# Substitutions in a minibinder against UPF0342 protein GX348_00890

The target is the UPF0342 protein GX348_00890 from Negativicutes.

Target sequence: MNIYDKAHELAKALKSSDEYRSFLVAKQAIDNDEQAKKMVKDFILKQMEIEYEIMSGKPEDKAKSEQIQQMYDLIAYNAKARDFLQAHMRFQRIMADVYKIIGESVAEGLDLFAKE

Starting binder sequence: SNLTDDELIFALVLAGNIVKEVIANGGPDRTADLKQALATFQQVAAEAKDKEIKRIAEMIVELTKKQLAQ

All structures and binding effects described here are model predictions, and experiments might show otherwise.

## M59T

The first mutant carries M59T in helix 3, and its predicted stability in the complex is about that of the starting design. Binder M59 lies against target E49, whereas the shorter threonine finds no lasting partner. Elsewhere, binder E52 leaves target L45 and binder D33 gains a hydrogen bond to target Y99, so small effects may cancel. The starting design remains the template, the best design so far, from which each mutant is made and against which it is judged.

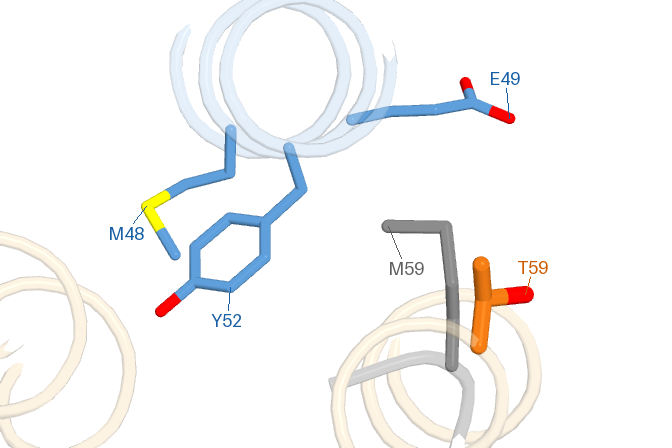
M59T beside target M48, E49 and Y52, with the old side chain in gray, the new one in orange and target residues in blue. These views use one predicted model apiece and draw its polar contacts as dashes; some don't hold up in repeat predictions, and the text doesn't count them.

## L14F

In helix 1, L14F is predicted to stabilize the complex. Leucine touches target M95 and A96, while phenylalanine touches M95 and Y99 and keeps the backbone hydrogen bond to target Q92. The larger ring probably covers this nonpolar patch more fully. Binder I9 also reaches target I44 and binder D33 bonds to Y99, although binder K20 loses its packing against target E51. This mutant becomes the template.

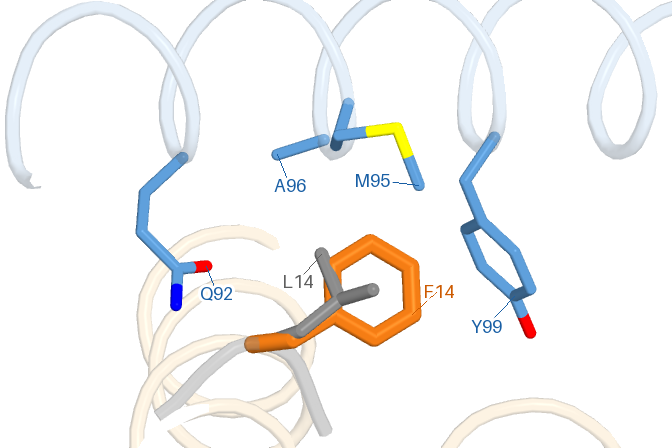
L14F with target Q92, M95, A96 and Y99.

## I9Y

With I9Y in helix 1, the modelled interaction gets much weaker. Tyrosine keeps the isoleucine's contacts with target K41 and I44, adding L45 and a hydrogen bond to H88. Next door, however, binder F10 loses target H88 and F91 along with its backbone bond to Q92. The bulky ring seems to make its gains by displacing a more valuable neighbour.

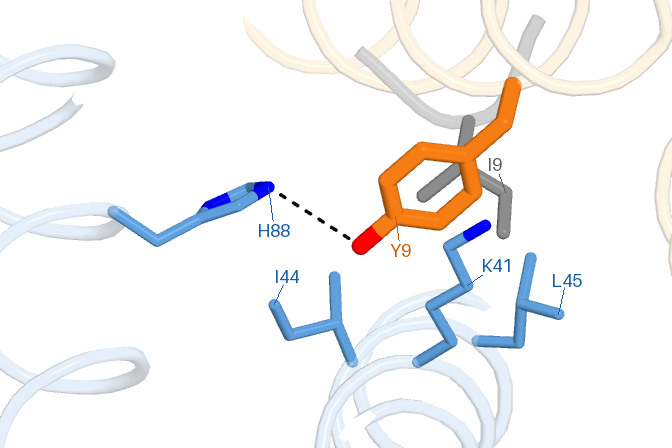
I9Y among target K41, I44, L45 and H88.

## V13Q

The helix 1 substitution V13Q is predicted to destabilize the complex greatly. Valine sits against target H88 and Q92; glutamine hydrogen-bonds to H88 and touches M48 and Q92. The binder shifts, and despite new contacts elsewhere, its F10 and F14 both lose their backbone bonds to target Q92. A long polar side chain apparently cannot fit here without unseating the helix.

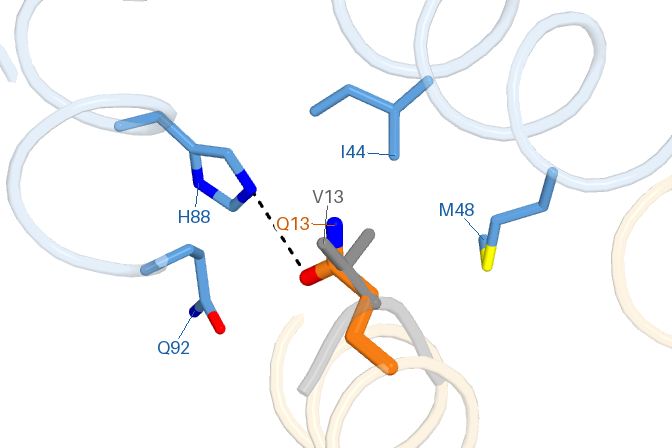
V13Q with target I44, M48, H88 and Q92.

## I60V

Trimming a helix 3 side chain with I60V leaves the modelled interaction essentially unchanged. Valine keeps the contact with target Y52 but gives up M48. Gains elsewhere may compensate, as binder M59 reaches Y52 and binder K35 bonds to the backbone of target A114. The substitution is not carried forward.

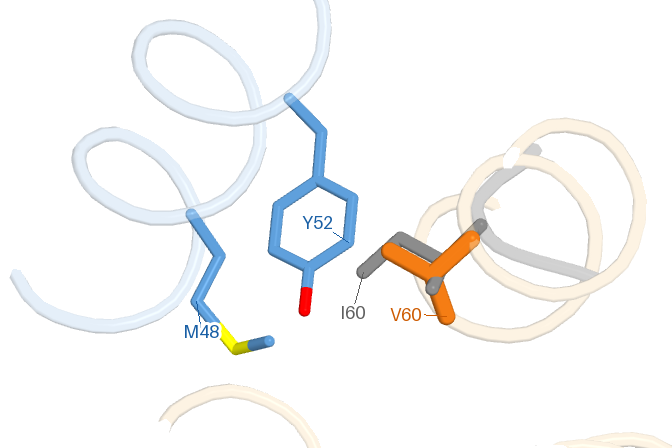
I60V next to target M48 and Y52.

## N17H

The modelled interaction gets weaker when helix 1 carries N17H. Asparagine only grazes target Q92 and A96, and histidine rests more firmly against both. The contacts do not explain the loss, but they show that closer contact need not be more favorable.

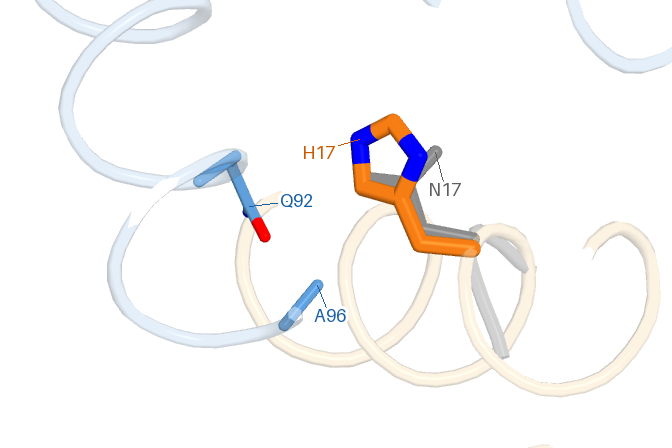
N17H facing target Q92 and A96.

## P28N

P28N, in the loop after helix 1, has no appreciable effect on predicted stability. Proline makes only glancing contact with target D111, and asparagine has no persistent partner, so little appears to be at stake. The template keeps its proline.

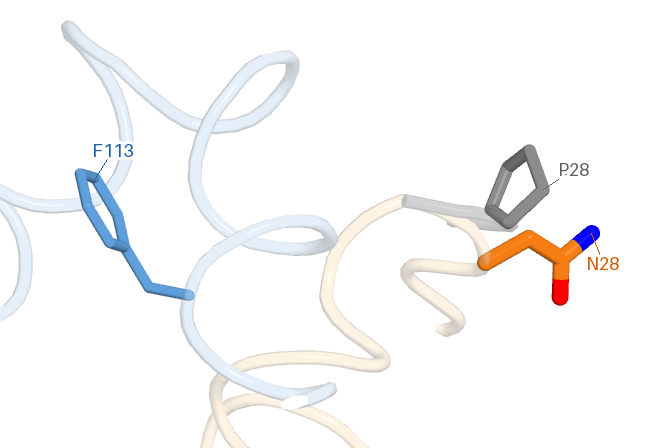
P28N shown with target F113.

## F10I

A large destabilization of the complex is predicted for F10I in helix 1. Phenylalanine nestles among target F23, H88, F91 and Q92, with its backbone bonded to Q92, and isoleucine maintains none of this. Binder F14 picks up packing against F91 and Q92 but loses target Y99 and its own backbone bond. This largely aromatic site probably needs the reach and flat face of a ring, which a branched aliphatic group lacks.

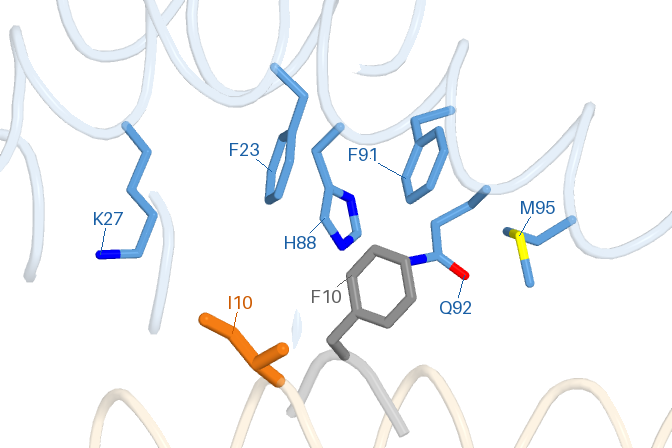
F10I among target F23, K27, H88, F91, Q92 and M95.

## N17L

The N17L mutant of helix 1 is predicted to form a less stable complex. Leucine settles against target Q92, where asparagine merely brushes Q92 and A96. Since both histidine and leucine fare worse, the position may prefer a small polar residue, though the contacts offer no clear cause.

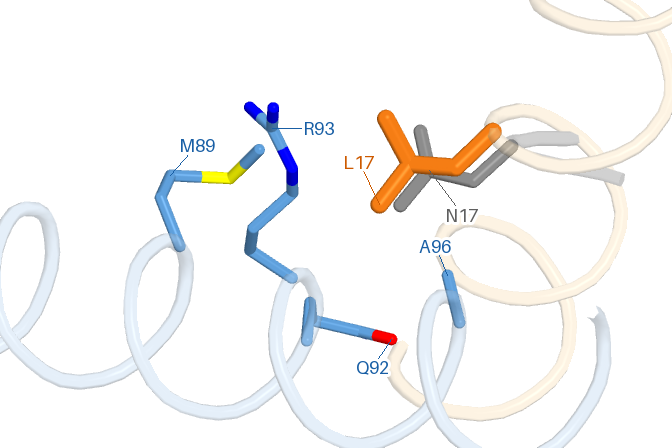
N17L with target M89, Q92, R93 and A96.

## L12A

L12A, also in helix 1, weakens the modelled interaction. Both leucine and alanine touch target M48, so no partner disappears. A methyl group presumably buries less of the methionine than leucine does, and it may also give the binder's own fold less support.

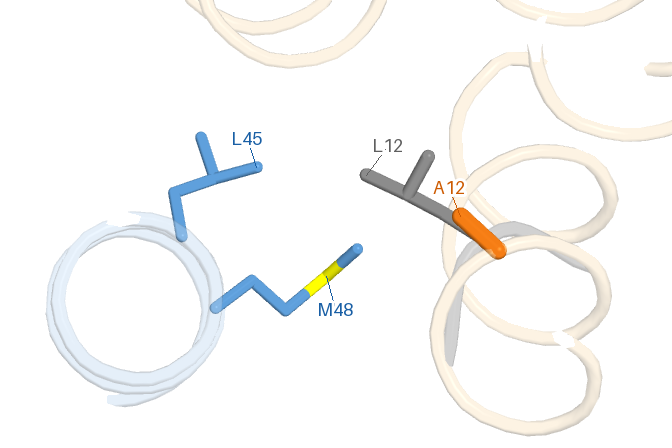
L12A near target L45 and M48.

## F10N

When helix 1 carries F10N, the modelled interaction gets far weaker. Asparagine offers a hydrogen bond to target H88 in place of the ring's packing against F23, H88, F91 and Q92. The backbone bonds from binder positions 10 and 14 to Q92 also vanish. Together with F10I, this suggests that neither a polar bond nor hydrophobicity alone replaces the fit of the ring.

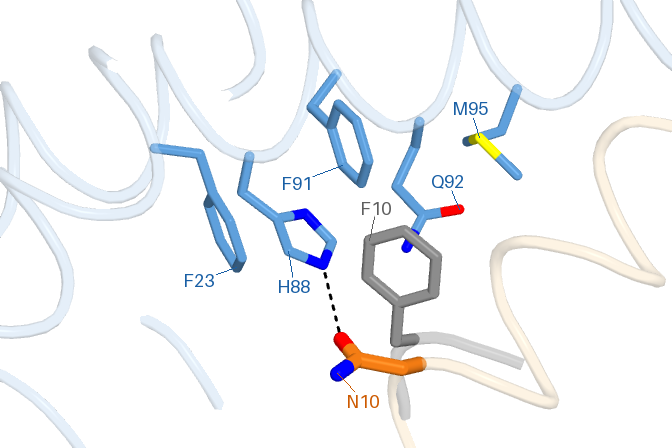
F10N among target F23, H88, F91, Q92 and M95.

## T31M

Predicted stability stays about level with T31M in helix 2. Neither threonine nor methionine engages the target consistently, so the added nonpolar surface probably goes unused. A new contact between binder D29 and target A107 brings no evident benefit, and the template is unchanged.

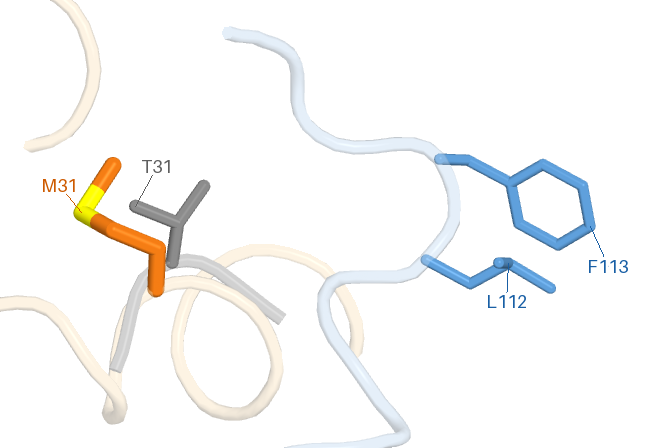
T31M shown with target L112 and F113.

## D33L

D33L in helix 2 is predicted to destabilize the complex. Aspartate both touches target Y99 and hydrogen-bonds to it. Leucine preserves the touch, but its side chain cannot accept a bond from the tyrosine hydroxyl, which is the likely cost.

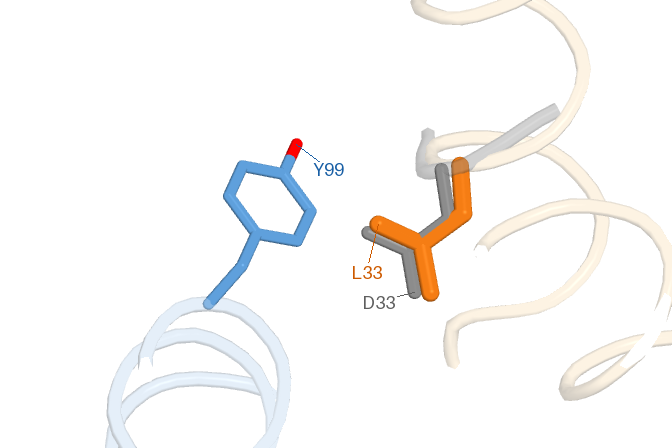
D33L beside target Y99.

## V13T

Introducing V13T into helix 1 makes the modelled interaction weaker. Threonine has nearly the shape of valine and still meets target H88 and Q92, yet binder F10 loses H88. New contacts from binder T31 and A32 to target A114 and L110, respectively, do not make up the difference. Taken with V13Q, this suggests that polarity is unwelcome here, and more so when combined with extra length.

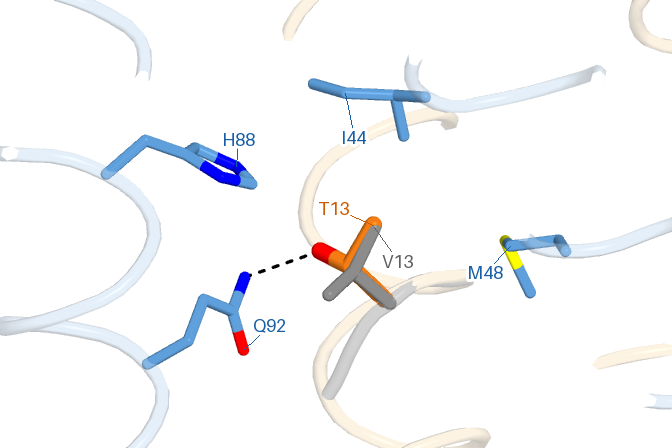
V13T with target I44, M48, H88 and Q92.

## F14Y

F14Y adds a hydroxyl to a ring on helix 1 and is predicted to destabilize the complex severely. Tyrosine retains target M95 but loses Y99 and the backbone bond to Q92. The disturbance spreads: binder I9 leaves target I44, and binder F10 loses target F91 and its own bond to Q92. The site accepts leucine and phenylalanine, so it may lack either room or a partner for the hydroxyl.

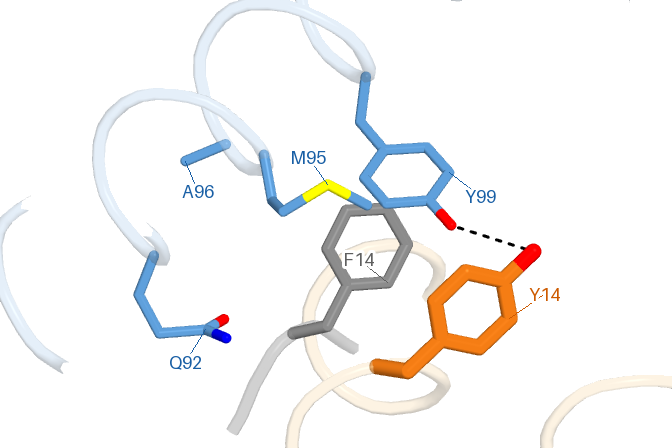
F14Y with target Q92, M95, A96 and Y99.

## D29S

With D29S in the loop after helix 1, the modelled interaction gets stronger. Aspartate and serine both only skim target A107 and D111, so direct contacts do not account for the gain. A plausible cause is the removal of a negative charge near the acidic D111, since repulsion acts even without close packing. The mutant, carrying L14F and D29S, becomes the template.

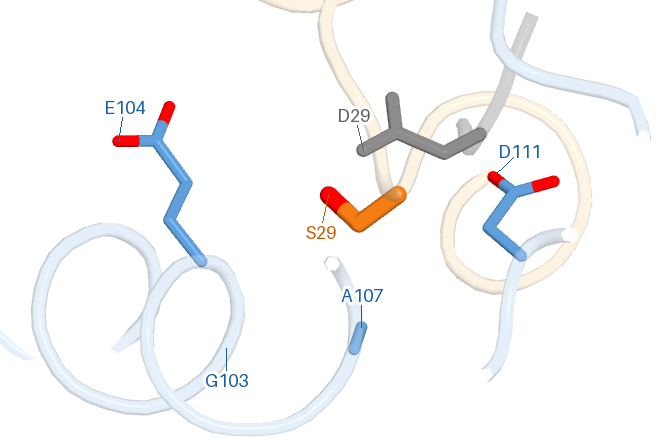
D29S near target G103, E104, A107 and D111, with the old binder superimposed on the new pose.

## E21Y

The complex is predicted to lose stability with E21Y in helix 1. Glutamate forms a salt bridge with target K100. Tyrosine still lies along that lysine and adds a hydrogen bond to target E104, but this neutral bond is apparently worth less than the charge pair.

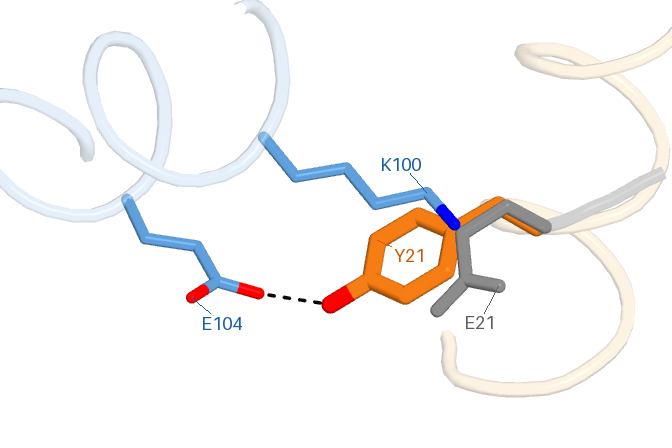
E21Y facing target K100 and E104.

## I60Y

Placing I60Y in helix 3 is predicted to stabilize the complex. Tyrosine keeps the isoleucine's contacts with target M48 and Y52, extends to M55, and hydrogen-bonds to the target backbone at M48 and Y52. Binder I56, M59 and L63 gain contacts with target M48, Y52 and M55, respectively, while binder V19 leaves Y52 and L63 leaves target S56. The ring probably fills space that isoleucine and valine leave open, and here the hydroxyl can find partners. I60Y joins the template.

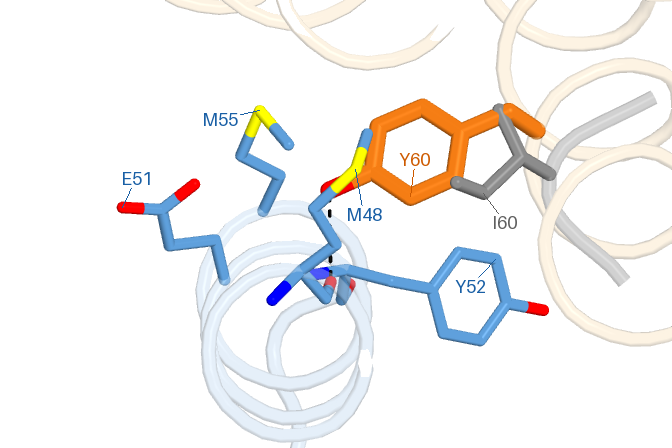
I60Y among target M48, E51, Y52 and M55.

## M59L

M59L in helix 3 makes little difference to the modelled interaction. Methionine touches target E49 and Y52, and leucine keeps only Y52. As with M59T, the contact from this position to E49 appears dispensable. The template retains methionine.

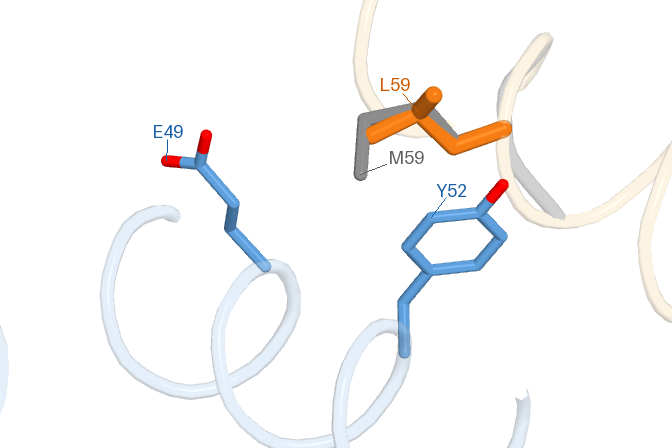
M59L beside target E49 and Y52.

## The design with L14F, D29S and I60Y

The best design overall combines L14F, D29S and I60Y. Its interface is modelled with confidence, and its complex is predicted to be far more stable than that of the starting binder.

Final binder sequence: SNLTDDELIFALVFAGNIVKEVIANGGPSRTADLKQALATFQQVAAEAKDKEIKRIAEMYVELTKKQLAQ

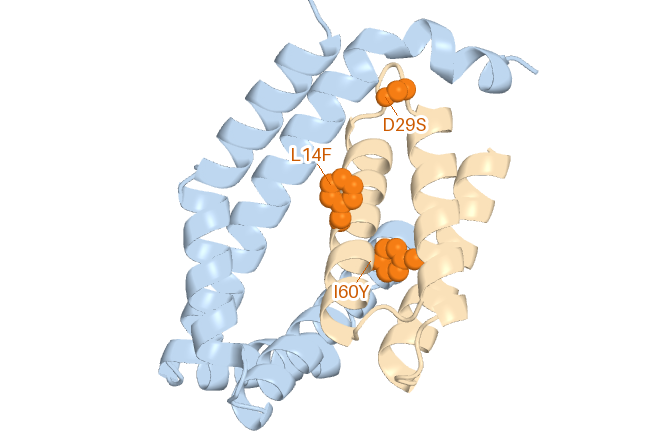
The whole final complex, with the target in pale blue, the binder in pale orange and side chains that differ from the start as orange spheres.

## What this target wants from a binder

The predictions favor a closely fitted nonpolar face on binder helix 1. Phenylalanine at position 10 occupies the site formed by target F23, H88 and F91, phenylalanine at 14 covers target M95 and Y99, and both bond through the backbone to target Q92. Around them, binder I9, L12 and V13 each outperform the alternatives tried. On helix 3, the preference is for tyrosine at position 60, which combines packing against target M48, Y52 and M55 with hydrogen bonds to the target backbone.

Around this core, the models favor matched polar groups: binder E21 opposite target K100, binder D33 opposite target Y99, a neutral serine at binder position 29 near target D111, and asparagine at binder position 17. Binder positions 28, 31 and 59 tolerate the substitutions examined.

The predictions argue against removing the ring at binder position 10, shrinking 12, adding bulk at 9 or 17, placing polar groups at 13 or 14, and giving up the acids at 21 and 33. A new hydrogen bond is expected to help when it adds to an intact fit, and to be a poor trade when it disturbs the aromatic contacts or replaces a salt bridge.